# Designing a Minibinder for L-Rhamnose Mutarotase

The target is L-rhamnose mutarotase from Actinomycetes: MQRVCFQLQVRPERLEEYTARHRAVWPEMLQALKRSGWRNYSLFLRGDGLLIGYMEVDSIAAAQAAMDAEPINAAWQEQMGEFFIDLEGARPDTGFLQLHEVFHLEDQLATVERSAAQTPQNHPTPQNHQTPQN

The starting binder is: DMEYYREQYAGAIAAIRRGFRRELRRFRRRLRRADSAEEALDAVRRFFRALRRRGANSAEMNQMRQQFLQLARNARNGAQVRRVRDYIFEFLA

Modelled complex:
């Protein structure tokens, strides 16, 4: 499983229309996203047009390839492409900037738990500096 | 994070360095002259359009273009424009 966070820039003058288009996305497009393995997919819009997307996939390359094979996606991406600055013909679903993940809590917790299991102690949760404050 | 993105776009960087030296030299010259976010954005747009005219249109190229545009768009003054320029020079070095 791969976590993907990306960004695009919506034209500021089109923000209200962009938002409106996403209140009820075409049912066939929703099913295409599901079939293509786009899980836990959310879009977040900042007031100046910064769009942040988050999703979970098995592989971004495989998810993008599966979406490319969905006929409804071509129609959707054509309509959505006009909302974004500087795509210059690239499709939004493959032309976005992926952001670098720098922290994931559960990954680090799992690492800590593995280290504790490899060095057994008197009780299951000893940590000499694990006193969270504020 | 430069290391992460250089790894992600390693193929595109190599292609630019190998086959687009004139375009890269012109790009560097424009960025060196840029005094504002608008001028830096213009330099980035011109560079990638020149690459596209010669067939360089991969997903990696488009993603790298978005990264450079994001950096330029966020520059608030001449000092920040200069920092963006230096970043891009190192990125493509």
């Amino acid at each position: 499983m791969q976590r993907v966070c990306f960004q695009l820039q919506v034209r500021p003058e089109r923000l209200e229309e962009y938002t409106a288009r996403h209140r009820a996305v075409w049912p066939e497009m929703l099913q295409a996203l599901k079939r293509s393995g786009w899980r836990n997919y959310s879009l977040f819009l900042r007031g100046d047009g910064l769009l942040i997307g988050y999703m979970e996939v098995d592989s971004i390359a495989a998810a993008q390839a599966a979406m490319d094979a969905e006929p409804i996606n071509a129609a959707w991406q054509e309509q959505m492409g006009e909302f974004f600055i500087d795509l210059e013909g690239a499709r939004p679903d493959t032309g976005f900037l992926q952001l670098h993940e720098v922290f994931h809590l559960e990954d680090q917790l799992a690492t800590v738990e593995r280290s504790a299991a490899q060095t057994p102690q008197n009780h299951p949760t000893p940590q000499n500096h694990q006193t969270p404050q504020n | 994070d430069m290391e992460y993105y250089r790894e992600q776009y390693a193929g595109a960087i190599a292609a630019i360095r190998r086959g687009f030296r004139r375009e890269l030299r012109r790009f560097r010259r424009r960025l060196r002259r840029a005094d504002s976010a608008e001028e830096a954005l213009d330099a980035v747009r011109r560079f990638f359009r020149a690459l596209r005219r010669r067939g360089a249109n991969s997903a990696e190229m488009n993603q790298m273009r978005q990264q450079f545009l994001q950096l330029a768009r966020n520059a608030r003054n001449g000092a920040q424009v200069r920092r963006v320029r230096d970043y891009i020079f190192e990125f493509l070095a």

Every structure and binding outcome discussed here is computed, not measured.

## Candidate 1

Our template, the best design so far, is initially the starting binder. On its fourth helix, R65 hydrogen-bonds to the backbone of target D86 and L87, and Q70 to target Q7. What happens with R65→H and Q70→R?

Result: Predicted affinity decreases sharply, and no reliable bound arrangement emerges. Disrupted hydrogen bonds may be responsible, but neither replacement can be singled out.

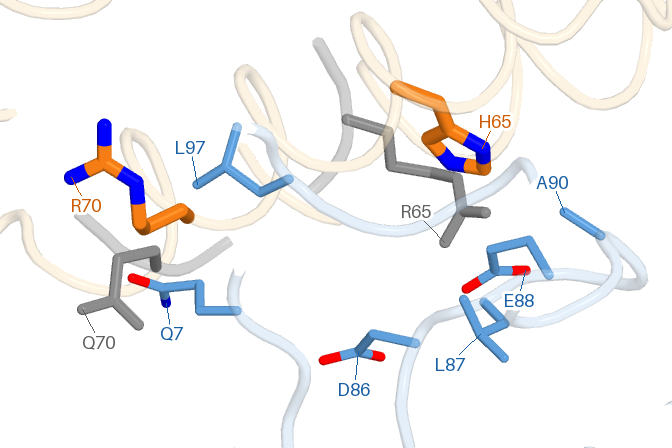
Binder R65→H and Q70→R near target Q7, D86 and L87, with old side chains gray, new ones orange and target residues blue. The close-ups each come from a single predicted structure, whose polar contacts are dashed; only those that persist from model to model count as bonds in the text.

## Candidate 2

Binder Q66 hydrogen-bonds to the backbone of target D86, while Q70 touches target Q7 and L97. How do Q66→V and Q70→N fare?

Result: The pair is predicted to impair binding severely, leaving the binder's placement uncertain. Valine's side chain cannot form hydrogen bonds, which may contribute.

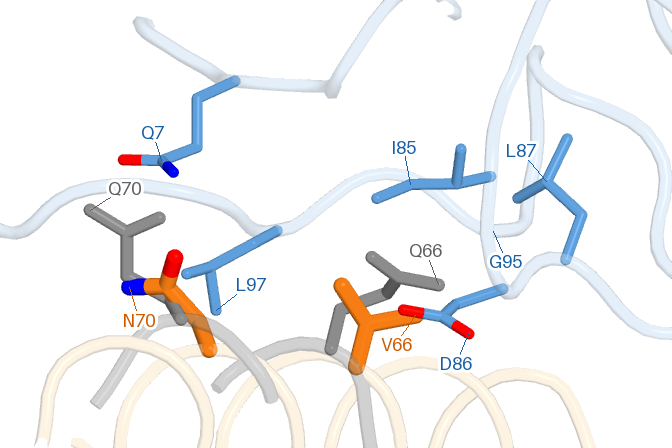
Binder Q66→V and Q70→N beside target Q7, D86 and L97.

## Candidate 3

Y4, on the binder's first helix, rests against target H100, and binder Q67 against target L97. What do Y4→F and Q67→H do?

Result: Predicted affinity increases, and both replacements enter the template. F4 reaches target L99 as well as H100, H67 stays on L97, and binder Q8 gains a hydrogen bond to target Q98. A less polar ring may suit the leucine at 99, though either replacement could supply the gain.

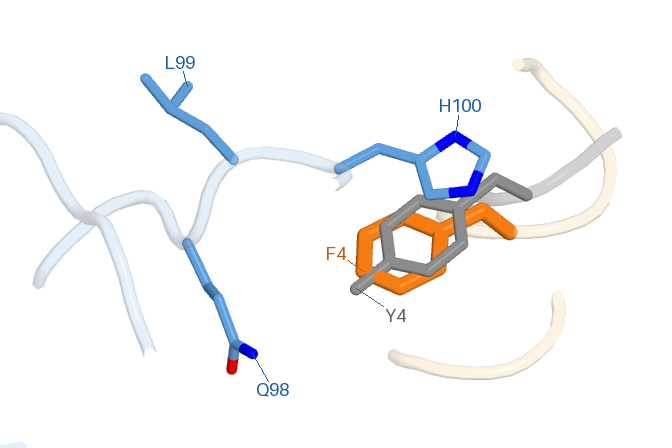
Binder Y4→F beside target Q98, L99 and H100.

## Candidate 4

On the binder's third helix, R49 forms a salt bridge with target E88. What follows from R49→M?

Result: Predicted affinity is lower, so R49 stays. Methionine finds no lasting contact with the target, and the likely cost is the loss of a positive charge beside an acidic loop.

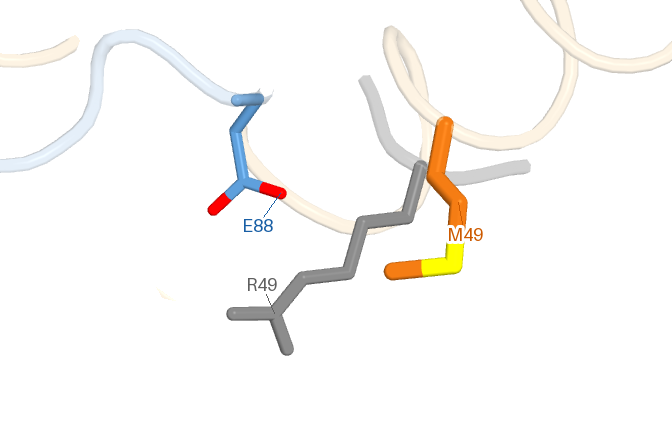
Binder R49→M near target E88.

## Candidate 5

Binder N62 touches target A90, and Q66 bonds to the backbone of target D86. Do N62→Y and Q66→R help or hurt?

Result: Together they are expected to hurt. Y62 covers target G89 and A90, while R66 lies against L8, F96 and L97 and hydrogen-bonds to the backbone of I85, D86 and G95. Binder R65, however, gives up target L87 and pairs with E88. The new contacts may not repay that rearrangement.

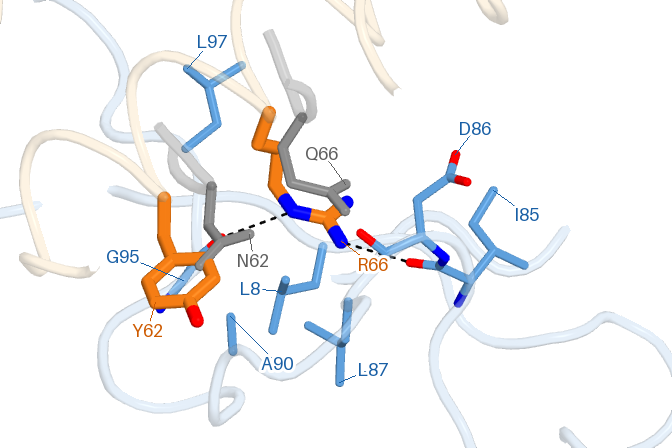
Binder N62→Y and Q66→R among target L8, D86, A90, G95 and L97.

## Candidate 6

Binder R65 holds the backbone of target D86 and L87, and L69, one helical turn along, leans on target D86. What should we expect from R65→P and L69→Y?

Result: Predicted affinity decreases. Y69 still meets D86, but P65 has no steady partner. Proline removes arginine's hydrogen bonds and can strain a helix, making it a plausible but unproven cause.

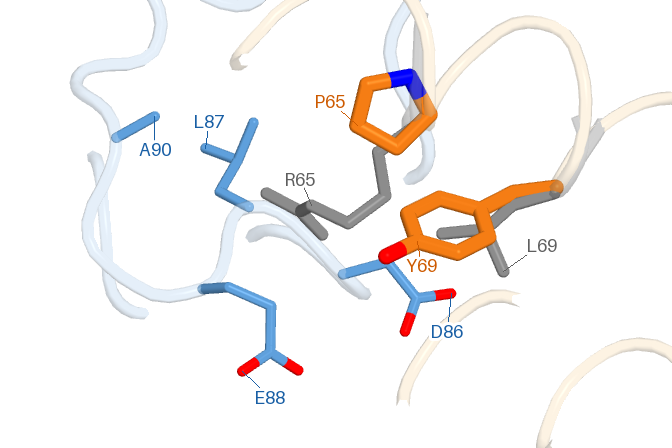
Binder R65→P and L69→Y beside target D86, L87 and E88.

## Candidate 7

The template's F4 sits against target L99 and H100. How does F4→L compare?

Result: Predicted affinity is far lower. L4 keeps H100 but misses L99, and binder D1 loses its hydrogen bond to target H100. Leucine is hydrophobic too, so the ring's reach or flat shape probably matters.

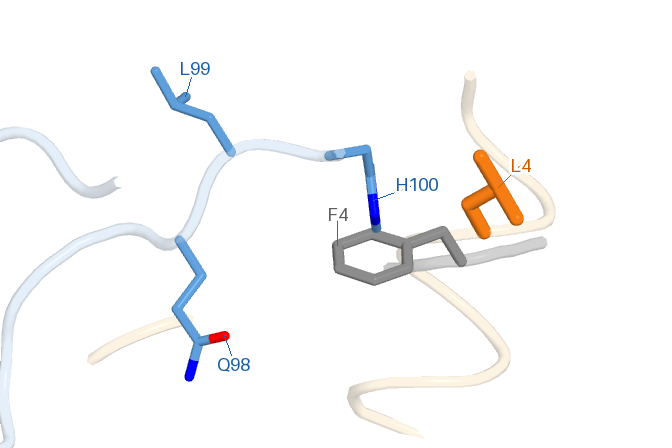
Binder F4→L near target Q98, L99 and H100.

## Candidate 8

Binder R65 lies against target L87 and bonds to the backbone there and at D86. What does R65→Q do by itself?

Result: This replacement is predicted to impair binding. Q65 touches target E88 but makes neither backbone bond. Arginine's length and hydrogen-bond donors seem better matched to this loop.

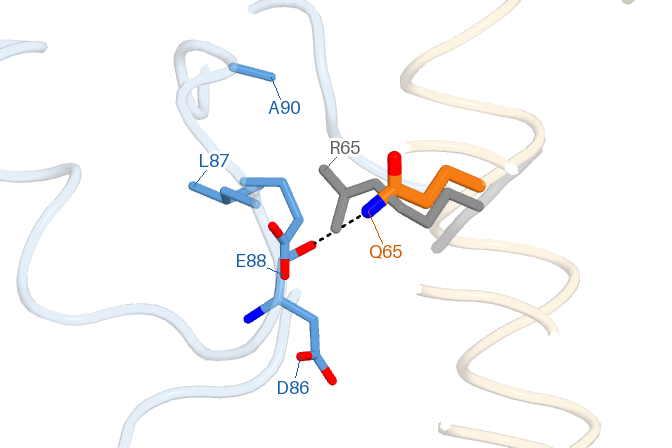
Binder R65→Q near target D86, L87 and E88.

## Candidate 9

Consider binder F4 again, spanning target L99 and H100. What changes with F4→I?

Result: A large decrease in predicted affinity follows. I4 contacts only H100, and binder D1 again loses its bond to that residue. Branched aliphatic side chains apparently cannot cover the surface the ring does.

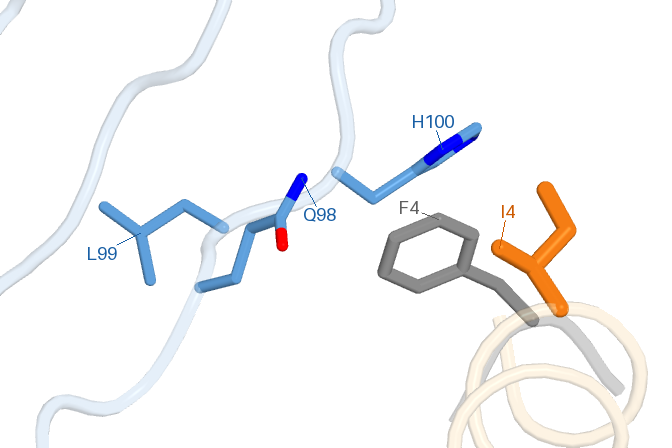
Binder F4→I beside target Q98, L99 and H100.

## Candidate 10

Binder Q66 engages the target through a hydrogen bond to the D86 backbone. Where does Q66→H lead?

Result: Predicted affinity is higher, and H66 joins the template. It nestles among target D86, L87, F96 and L97 and hydrogen-bonds to the G95 backbone. Binder R45 gains a salt bridge to target E88, although R65 loses its bond to target D86. A compact polar ring probably suits this site by combining packing with hydrogen bonding.

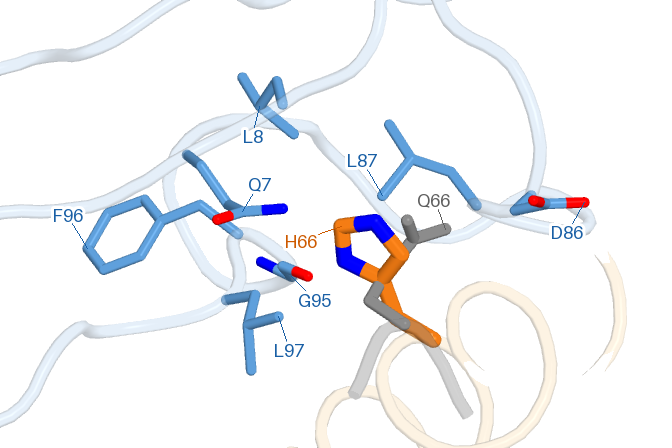
Binder Q66→H among target D86, L87, G95, F96 and L97.

## Candidate 11

Binder Q70 now hydrogen-bonds to target D86, while F91, on the binder's fifth helix, has no consistent target contact. What about Q70→N with F91→M?

Result: The pair is predicted to improve binding, and both are carried forward. N70 settles against target L97, and binder H66 gains a bond to the L97 backbone. The shorter amide may give H66 room, though an indirect effect of M91 is possible. Q70→N also appears in candidate 2, a reminder that a pair's outcome need not describe each member.

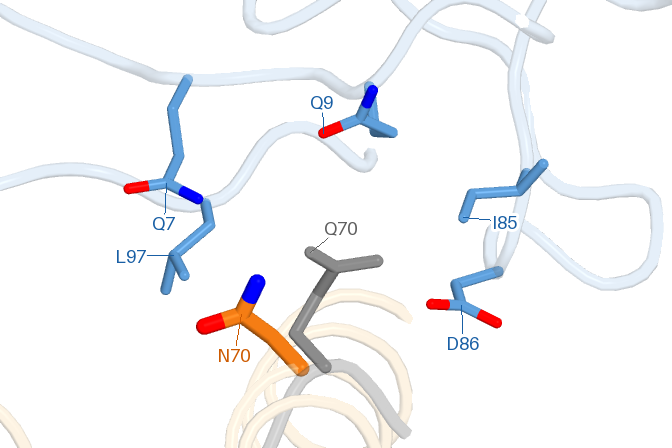
Binder Q70→N near target Q7, D86 and L97.

## Candidate 12

D1, at the binder's tip, now only grazes target H100, while L69 rests on target D86 and E88. How do D1→T and L69→G perform?

Result: They are expected to hurt greatly. T1 remains marginal, G69 loses leucine's contacts, and binder H66 parts from target D86 and L87. Glycine may both leave a gap and loosen the helix, although its effect is not isolated.

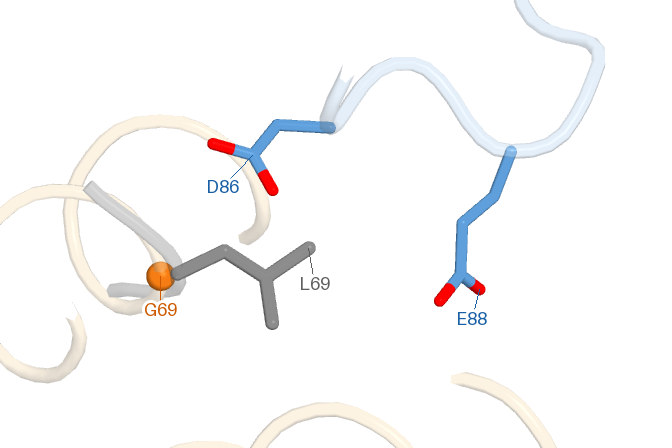
Binder L69→G beside target D86 and E88.

## Candidate 13

In this template, F4 meets target Q98, L99 and H100, and N70 meets target L97. What comes of F4→Y and N70→S?

Result: Predicted affinity decreases steeply. Y4 retains L99 and H100 and hydrogen-bonds to Q98, whereas S70 leaves L97 and merely brushes target Q7 and D86. Serine may be too short, but tyrosine's hydroxyl could also carry a cost.

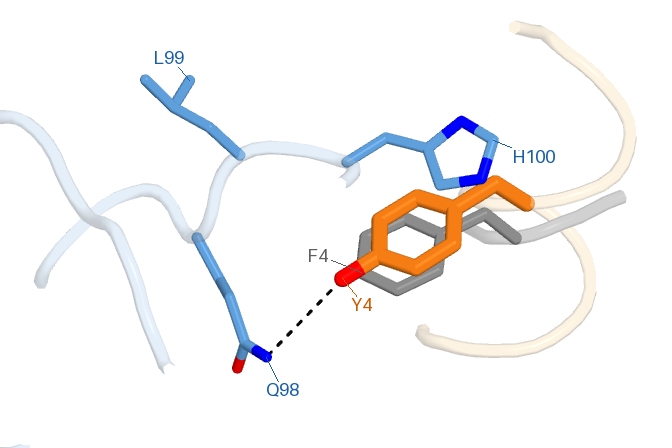
Binder F4→Y near target Q98, L99 and H100.

## Candidate 14

Suppose binder F4, lying along target Q98 to H100, changes alone. What does F4→S bring?

Result: Serine is predicted to impair binding heavily, and the complex cannot be modelled with confidence. A small polar group presumably cannot replace the ring's packing.

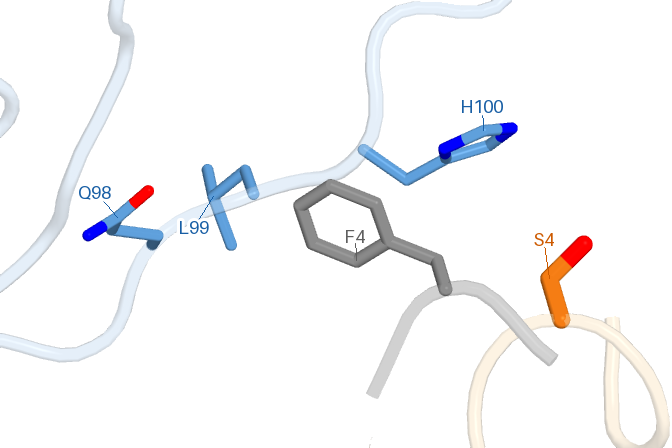
Binder F4→S beside target Q98, L99 and H100.

## Candidate 15

The template has acquired H66, N70 and M91 since candidate 9, and its F4 touches target Q98, L99 and H100. How does F4→I fare in this setting?

Result: Once more, predicted affinity is much lower. I4 reaches only H100, while binder Y5 loses target L97 and binder H66 loses target D86 and L87. The ring may help seat both helices.

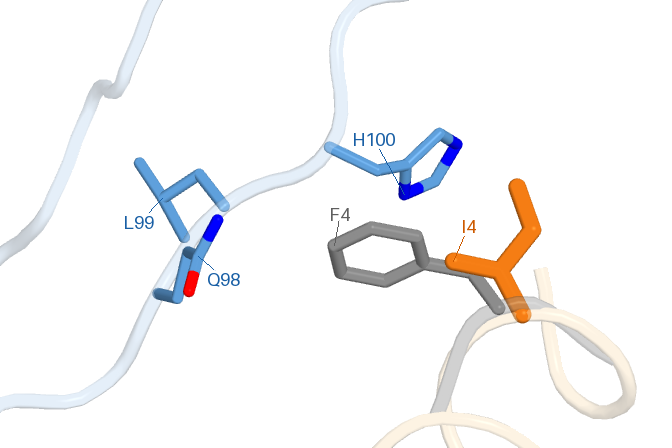
Binder F4→I near target Q98, L99 and H100.

## Candidate 16

With binder F4 along target Q98 to H100 and binder N70 on target L97, what is the effect of F4→E and N70→I?

Result: The combination is expected to hurt badly. E4 hydrogen-bonds to H100 but abandons Q98 and L99. I70 touches target Q7 and L97, while binder H66 loses its hold on L97. Either disturbance could explain the decline.

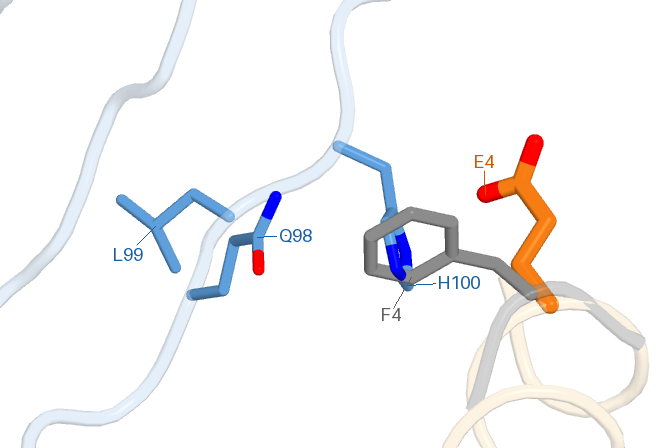
Binder F4→E beside target Q98, L99 and H100.

## Candidate 17

Binder D1 skims target H100, and R65 bonds to the backbone of target L87 while resting on E88. Which way do D1→N and R65→I move the prediction?

Result: Predicted affinity decreases, and the template stands. N1 contacts H100 and binder F48 meets target E88, but I65 has no stable contact. As in candidate 8, losing arginine's backbone bonding is a likely reason.

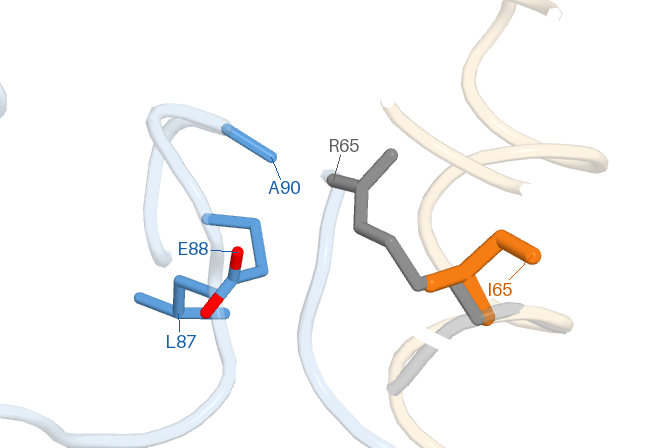
Binder R65→I near target L87, E88 and A90.

## What the target wants

The best design is candidate 11, carrying Y4→F, Q66→H, Q67→H, Q70→N and F91→M. Its interface is modelled confidently, and its predicted affinity is far higher than the starting binder's.

Its sequence is: DMEFYREQYAGAIAAIRRGFRRELRRFRRRLRRADSAEEALDAVRRFFRALRRRGANSAEMNQMRHHFLNLARNARNGAQVRRVRDYIFEMLA

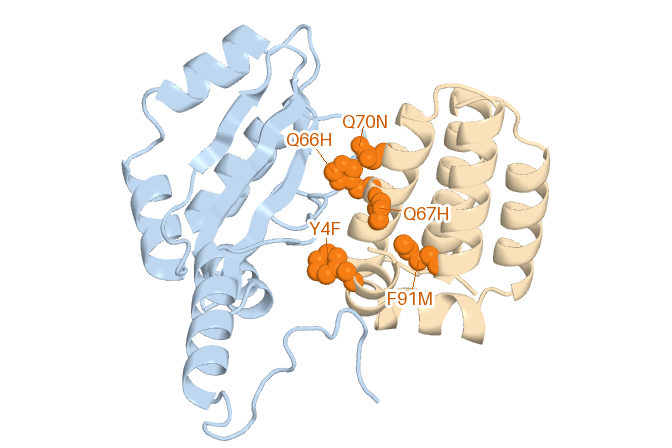
The final complex, with the target pale blue, the binder pale orange and side chains that differ from the start as orange spheres.

The predictions favor a binder that grips two target loop segments, I85 to A90 and T94 to H100. Phenylalanine at binder position 4 covers target Q98 to H100, while binder Y5, H67 and N70 gather around target L97. Histidine at 66 links the segments through packing and backbone hydrogen bonds. Facing the target's acidic D86 and E88, the favored binder keeps a backbone-bonding arginine at 65, leucine's bulk at 69, and positive charges at 45, 49 and 73.

The predictions argue against aliphatic or small polar residues at binder position 4, and against giving up R49 or R65. Less certainly, because each comes with another replacement, they disfavor glutamate at 4, valine or arginine at 66, glycine at 69, and arginine, serine or isoleucine at 70.